Scientist: The target is a TetR family transcriptional regulator: MGHREDLLEGAKRCLLDKGFVRTTARDIVKESGTNLASIGYHYGSKDKLLAEAYVSLVEGLSDDFTPAAGTAGATEPGSLDRFQEVWSNIIDTMQQPDSLWRLSMEIVAMGDQLPTVRDHLAEAQREAGRGIIPLFLGGREEDVPEDDVDTVGQFYNALMTGLICQHVFDPTTAPTAQQLTEGFRRVIAASKP

The starting design is a 63-residue minibinder: SHPMATKYELLGLAVLAEANPDDDDIYERIKRILEKYRDNSHSPFIRRTASSILDFLEIIKSQ

Predicted starting complex, target first:
Amino acid sequence: MGHREDLLEGAKRCLLDKGFVRTTARDIVKESGTNLASIGYHYGSKDKLLAEAYVSLVEGLSDDFTPAAGTAGATEPGSLDRFQEVWSNIIDTMQQPDSLWRLSMEIVAMGDQLPTVRDHLAEAQREAGRGIIPLFLGGREEDVPEDDVDTVGQFYNALMTGLICQHVFDPTTAPTAQQLTEGFRRVIAASKP
Amino acid sequence: SHPMATKYELLGLAVLAEANPDDDDIYERIKRILEKYRDNSHSPFIRRTASSILDFLEIIKSQ
Repeated sequence: MGHREDLLEGAKRCLLDKGFVRTTARDIVKESGTNLASIGYHYGSKDKLLAEAYVSLVEGLSDDFTPAAGTAGATEPGSLDRFQEVWSNIIDTMQQPDSLWRLSMEIVAMGDQLPTVRDHLAEAQREAGRGIIPLFLGGREEDVPEDDVDTVGQFYNALMTGLICQHVFDPTTAPTAQQLTEGFRRVIAASKP
Repeated sequence: SHPMATKYELLGLAVLAEANPDDDDIYERIKRILEKYRDNSHSPFIRRTASSILDFLEIIKSQ
């Protein structure tokens, strides 16, 4: 295996360990057992090598094509049990040790400096709300009313964004699905029609 | 993987494609990954997200 392949594998390990911003050329050289000149020679720059490493990590994800998402089983759509179930699945994903979630969010945040990606982020966020609603309330995406996308969908997006931030900051103090559900229940109970 | 995690993973690819506009190899790899999700994901949300990013890739390639 040549230095090109060693660099790629070392960079992938650095990304999973430290992320895109914190990884230095020296980190990659140490992890791969190569030298600084090899980065320039094989990839042109640290940033190009890290981009290749990220693409390779995403390319290796194959389990998203398994029909395991058919969990419309025991819980009733729209119920608090469904609310807890969906958030539990989201939190379990965030807590997997080799999850790309934190790394991917870091890269997306870097895209704020890129004019075309930035223009797409707002619409992608709104459409994420449309996509998530059936997980909680049942039904099909094409049947979701636009009013729900702009209200319920944005509510779930705000919760998702908050959870991600809390997990990045400190996963040991981030709320559990049970805590989120009890909080939601208490807010509703305190509200008057 | 949860569809929201997958969304950020695919958006990360879009960012890296725009950051490396002259790298045809990385562009084609990213395009192939997105086509795989567009065509094969069991999530309509992910299929639509992948399709939107593919349209975005055509825009940056044409510039």

How does it sit?

Colleague: The binder's first helix lies along a largely hydrophobic surface that includes target Y54, W101 and I107. Its second helix runs past target V55 and E59, and its third reaches target H120 and E141. All structures and binding outcomes here come from computation rather than measurement.

Scientist: The first step is E18D/H42A. Binder E18 hydrogen-bonds to target T116 and V117, and H42 rests on the target's F65–P67 loop. How would these mutations change engagement?

Colleague: Predicted engagement is about unchanged, so the starting design remains the current lead. The shorter D18 loses the hydrogen bonds but still touches target L114 and V117, while A42 only grazes the loop.

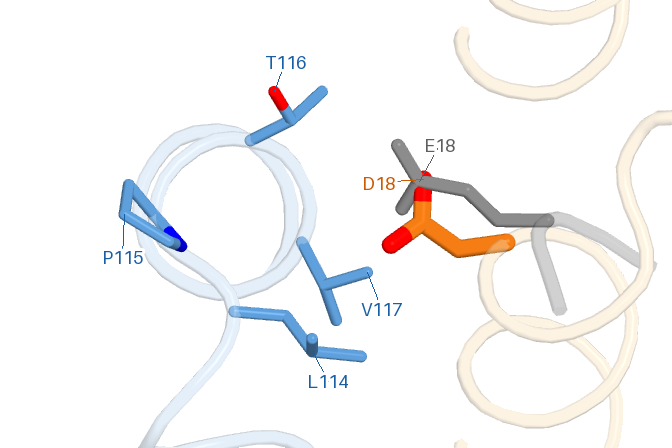
E18D beside target L114 to V117, with the old side chain gray, the new one orange and target residues blue. Here and below, any dashes link polar atoms that lie close in one sampled model; the description keeps to bonds found in a majority of the models.

Scientist: Does E18L/I26K/R29Q/I33V sacrifice predicted binding strength? Besides E18's hydrogen bonds, binder I26 touches target A51 and V55, R29 pairs with target E52 and E59, and I33 meets E59.

Colleague: Yes, predicted strength falls sharply. L18 cannot hydrogen-bond through its side chain, Q29 loses the salt bridges, and K26 hardly reaches the target. These losses probably add up.

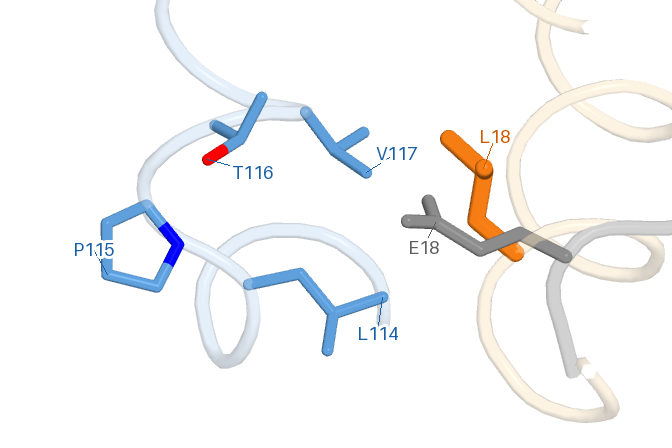
E18L beside target L114, P115, T116 and V117.

Scientist: What does H42K alone do to computed affinity? The histidine packs against that target loop and hydrogen-bonds to F65's backbone.

Colleague: Predicted affinity increases, making this the current lead. K42 merely brushes target T66, and binder Y37 shifts from target D64 and F65 to D63. Lysine may suit the acidic neighborhood, but the contacts don't clearly explain the gain.

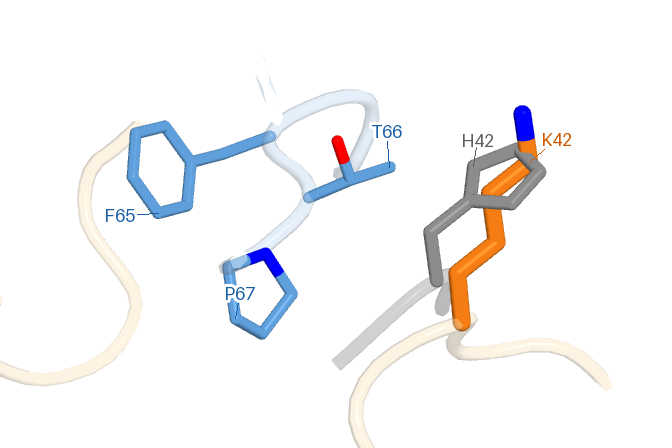
H42K beside target F65, T66 and P67.

Scientist: Is the M4P/L13M variant predicted to bind more tightly than the current lead? Binder M4 touches target I132 and M160, and L13 covers target Y54, V55 and V58.

Colleague: No, less tightly in the prediction. P4 moves to target F65 and T93, binder A5 leaves target W101, and M13 retains only V58. Both the rearranged helix start and the thinner packing could contribute.

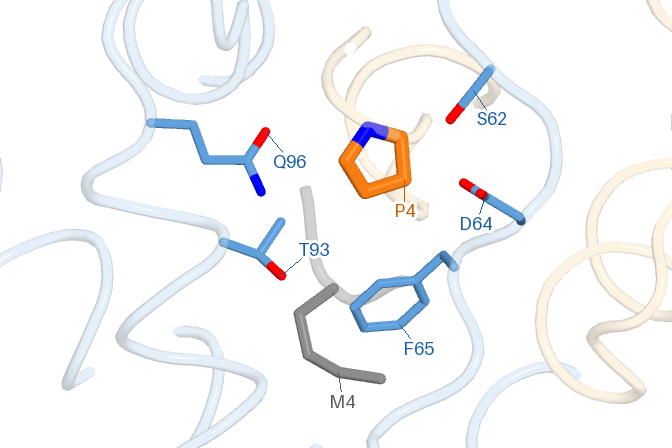
M4P with target S62, D64, F65, T93 and Q96, the old binder laid onto the new pose.

Scientist: Does E9A/F45L make a better binder? Binder E9 lies against target L61 and L100, its backbone bonded to target Y54. F45 touches target E127, A128 and G131, its backbone bonded to E141.

Colleague: It is predicted to, and both mutations enter the current lead. The backbone bonds survive, A9 meets target V58, and L45 gives up its packing. Removing a charge from among leucines plausibly helps, though the two mutations aren't separated.

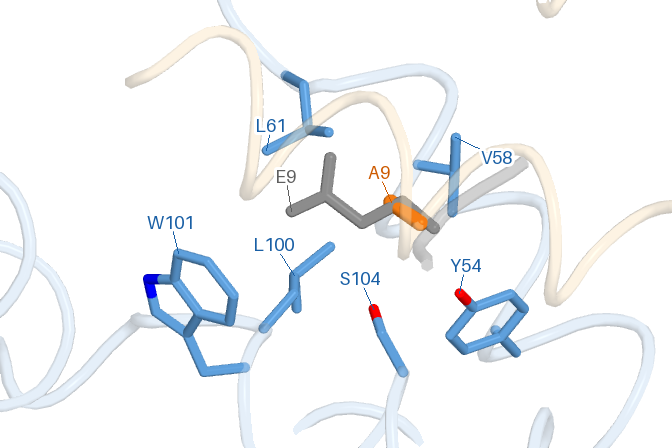
E9A among target Y54, V58, L61, L100, W101 and S104.

Scientist: How would L34A/Y37K/N40Y/I53V change engagement? Binder Y37 rests on target D63, N40 grazes it, I53 grazes target H120, and L34 has no lasting contact.

Colleague: Modelled engagement stays about level, so none is kept. K37 forms a salt bridge with D63, but binder S41 loses its hydrogen bond there, perhaps an even trade. The other new residues make no lasting contact.

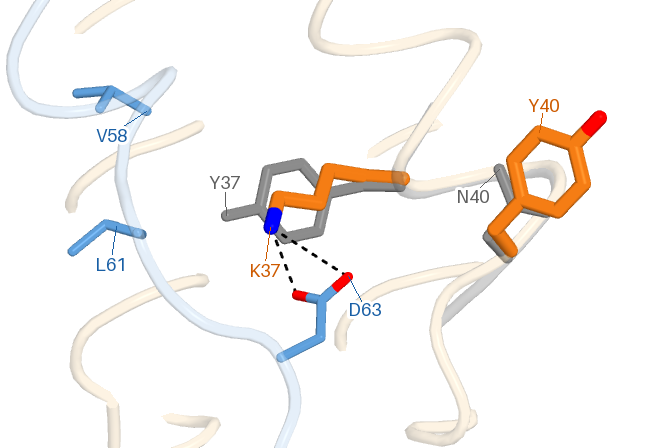
Y37K and N40Y near target V58, L61 and D63.

Scientist: Does L13A/I53V sacrifice modelled strength? Binder L13 still spans target Y54, V55 and V58, with I53 just reaching target H120.

Colleague: Yes, predicted strength drops. V53 now packs against H120, but A13 scarcely reaches Y54. Since I53V also appeared in the previous, neutral step, the uncovered hydrophobic patch is the likelier cause.

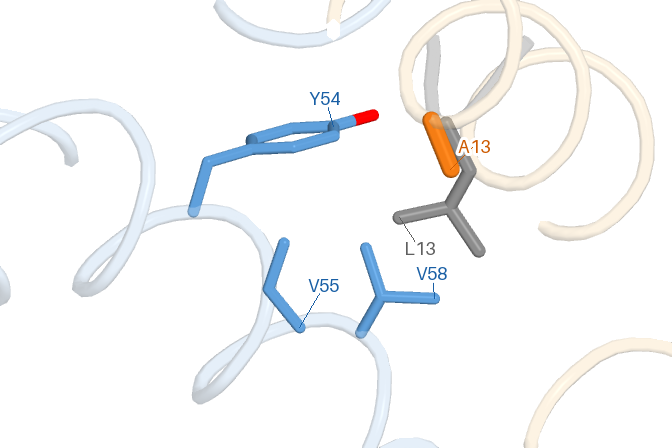
L13A opposite target Y54, V55 and V58.

Scientist: Evaluate A9R/L10I/G12M/E18D. Binder A9 touches target V58, L10 brushes it, G12 lies lightly against target Y54, I107 and V108, and E18 bonds to target T116 and V117.

Colleague: Predicted affinity decreases greatly. R9 brings a charge to target L61 and L100, and M12 pushes in among target F20, Y54 and I107. I10 has no steady contact, and D18 keeps only a bond to T116. Crowding beneath the first helix seems likely, despite the added contacts.

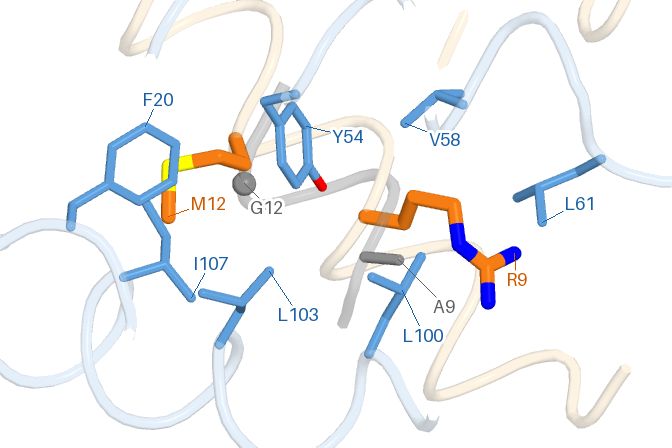
A9R and G12M among target F20, Y54, V58, L61, L100, L103 and I107.

Scientist: Is M4N/Y8L/L11Q/Y37R expected to bind more tightly than the current lead? Binder M4 touches target W101, I132 and M160. Y8 touches target W101 and M105 and hydrogen-bonds to Q125. L11 meets target L121 and A124, and Y37 meets D63.

Colleague: Yes, more tightly as modelled, and it becomes the current lead. L8 nestles against target W101, S104, M105 and V108, while N4 keeps only M160. Q11 hydrogen-bonds to target H120. R37 pairs with target D63 and bonds to the backbone of V58 and L61. Binder S1 also gains contacts with target L61 and D64. Better fit and new polar bonds may both help, but the credit belongs to the set.

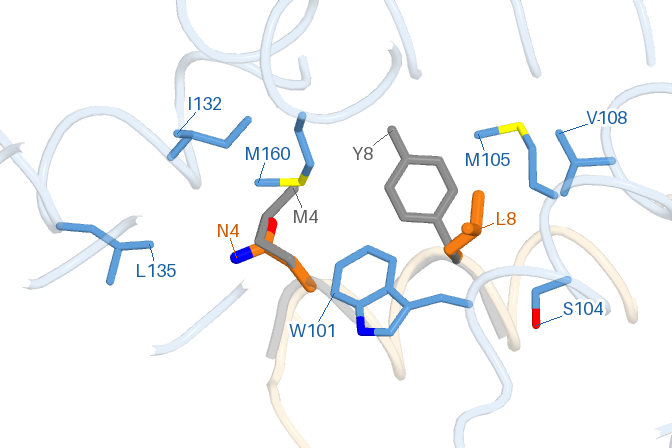
Y8L and M4N with target W101, S104, M105, V108, I132, L135 and M160.

Scientist: Does A5Y/A9E/L16I/A19N improve the binder? Binder A5 touches target W101, A9 touches V58, L16 sits among target F20, A51, Y54 and I107, and A19 brushes L114.

Colleague: No, it is predicted to be much worse. Y5 extends to target T93 and M94, E9 returns a charge to target L61 and L100, I16 loses F20, and N19 rests on L114. Bulk and buried charge are plausible culprits, though neither is isolated.

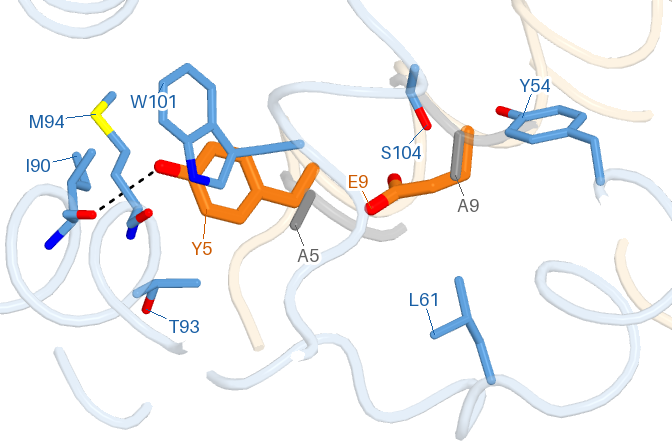
A9E and A5Y with target Y54, L61, I90, T93, M94, W101 and S104.

Scientist: How would A5V/L13A change engagement? Binder A5 is on target W101, and L13 on target Y54, V55 and V58.

Colleague: It weakens predicted engagement. V5 adds target L100, but A13 again leaves its patch nearly bare. Both variants containing L13A decline, which suggests the leucine matters.

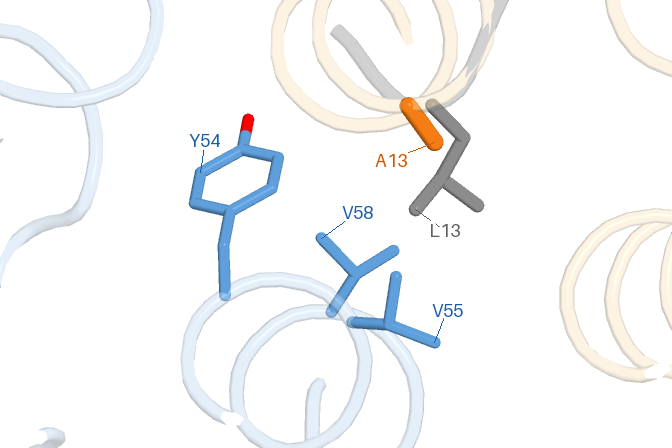
L13A beside target Y54, V55 and V58.

Scientist: Does L8I/I46L cost any computed strength? Binder L8 contacts target W101, S104, M105 and V108, while I46 grazes target D63.

Colleague: No, predicted strength is roughly preserved, and the current lead stays. I8 loses V108, L46 picks up target F65, and binder S1 loses its packing and backbone bonds. Either aliphatic shape seems acceptable at position 8.

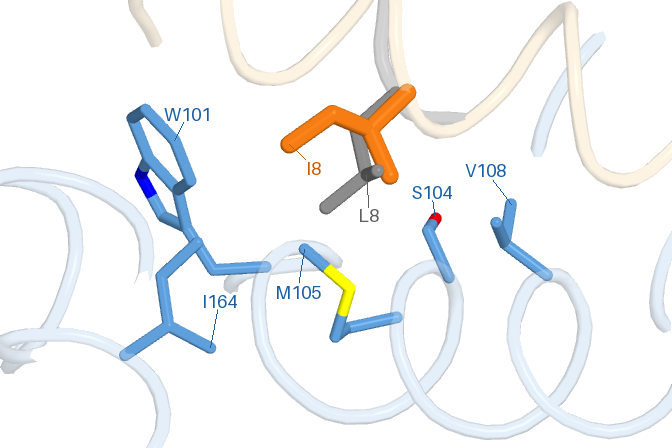
L8I among target W101, S104, M105, V108 and I164.

Scientist: What is the expected effect of H2Y on affinity? Binder H2 touches target F65, I90 and T93.

Colleague: Computed affinity decreases. Y2 trades F65 for target W101, so the larger ring may fit less well. Binder S1 loses its contacts too, but that happened without penalty in the previous step.

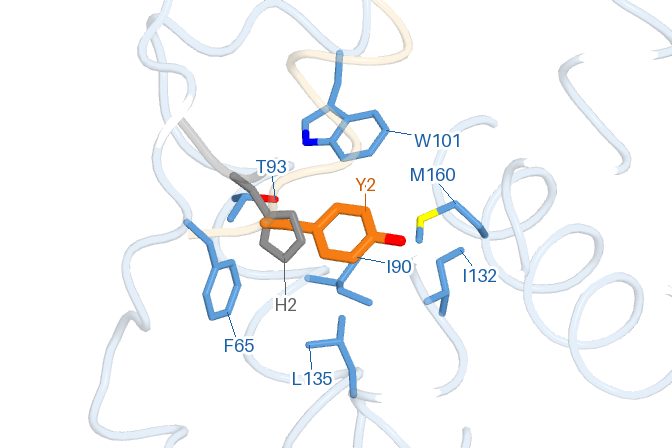
H2Y with target F65, I90, T93, W101, I132, L135 and M160.

Scientist: Is A9L predicted to bind more tightly than the current lead? The alanine touches target V58 and bonds through its backbone to Y54.

Colleague: No, less tightly as modelled. L9 keeps that bond and reaches target L61, L100, L103 and S104, while binder S1 comes loose. Even an uncharged side chain does worse than alanine here, so space is probably limited.

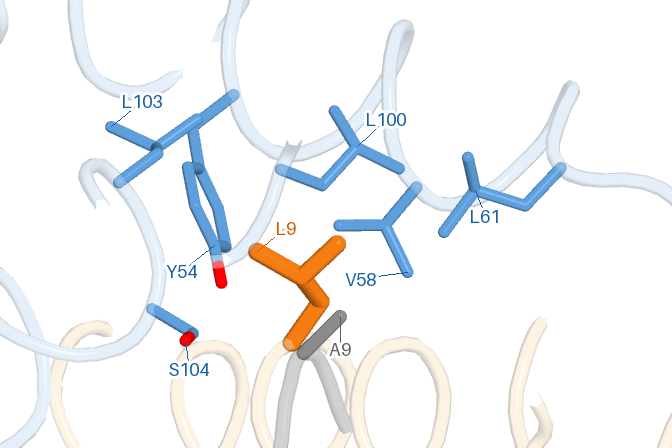
A9L among target Y54, V58, L61, L100, L103 and S104.

Scientist: Does Q11L/R37Y make a better binder? Binder Q11 hydrogen-bonds to target H120, and R37 engages target D63 and the backbone of V58 and L61.

Colleague: No, a worse one by prediction. L11 packs against target L121 and A124 without the H120 bond. Y37 keeps the L61 bond but loses the V58 bond and the salt bridge. The polar pair apparently contributes, though their shares are unknown.

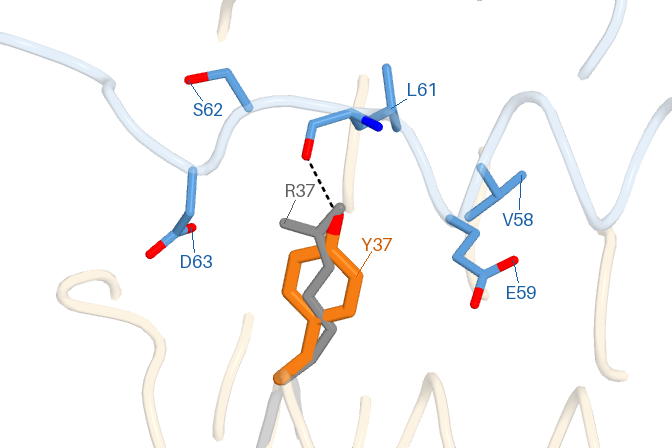
R37Y beside target V58, E59, L61, S62 and D63.

Scientist: How would A5G change engagement? Binder A5 rests against target W101.

Colleague: Predicted engagement is essentially unchanged, and alanine stays. G5 hardly contacts W101, so that methyl group seems to add little.

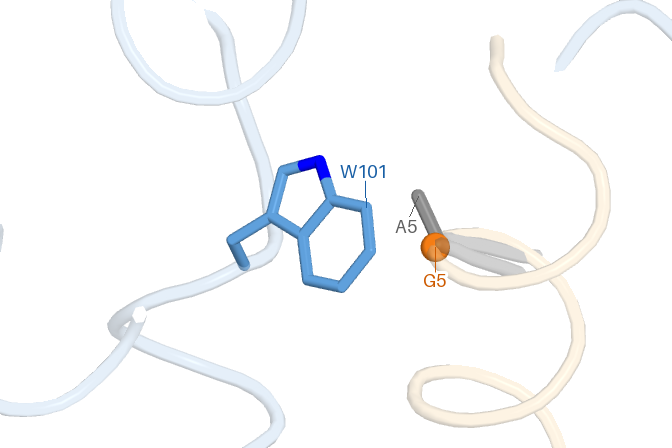
A5G beside target W101.

Scientist: Does S1Q/A9G/I60F/Q63K sacrifice modelled strength? Binder S1 touches target L61 and bonds to the backbone of target S62 and D64. A9 touches target V58, while binder I60 packs against target T116 and Q63 hydrogen-bonds to it.

Colleague: Yes, some predicted strength goes. Q1 lacks the backbone bonds, G9 loses V58, and F60 and K63 largely let go of T116. Several small losses may accumulate.

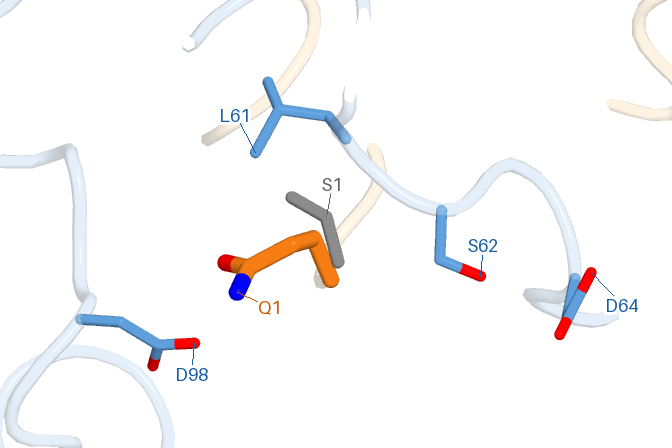
S1Q near target L61, S62, D64 and D98.

Scientist: Evaluate A5G/S62A. Binder A5 touches target W101, and the binder's own S62 has no lasting contact.

Colleague: There is no discernible effect on predicted affinity, so neither is kept. G5 again just brushes W101, and A62 stays clear of the target.

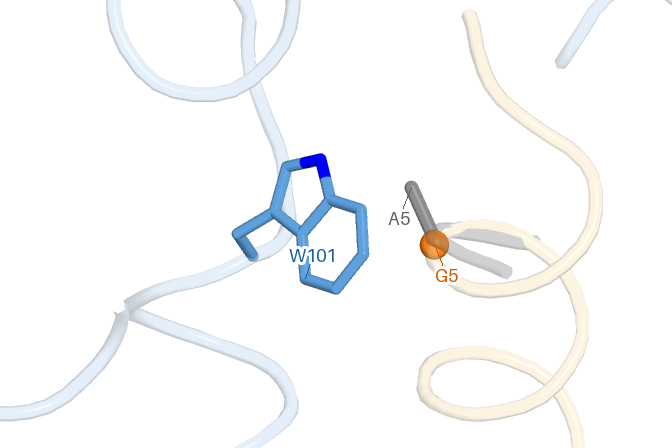
A5G next to target W101.

Scientist: Which design is best overall?

Colleague: The one carrying M4N/Y8L/E9A/L11Q/Y37R/H42K/F45L. It is predicted to bind far better than the start, with a confidently modelled interface: SHPNATKLALQGLAVLAEANPDDDDIYERIKRILEKRRDNSKSPLIRRTASSILDFLEIIKSQ

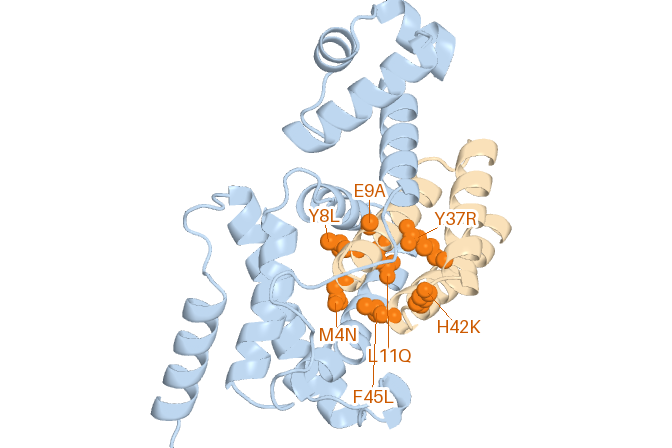
The whole final complex, target pale blue and binder pale orange, with side chains that differ from the start as orange spheres.

Scientist: What does this target want from a binder?

Colleague: The predictions favor a closely fitting first helix with hydrophobic side chains of the appropriate size. That means leucine or isoleucine at binder 8 against target W101 and M105, and leucine at 13 over target Y54, V55 and V58. The best design also keeps V15 and L16 against target I107. Binder 9 does best as alanine, 5 accepts alanine or glycine, and 12 probably needs to stay small.

Around that core, they favor polar partners: binder Q11 for target H120, R37 for target D63 and the nearby backbone, and probably R29 for target E52 and E59. Binder E18 bonds to the backbone of target T116 and V117, though aspartate was tolerated in one combination. Histidine is preferred over tyrosine at binder 2, and lysine over histidine at 42.

They disfavor bulk or charge at binder 9, trimming L13, and stripping several polar contacts at once. Many of these preferences rest on combined mutations, and added contacts alone don't reliably improve predicted binding.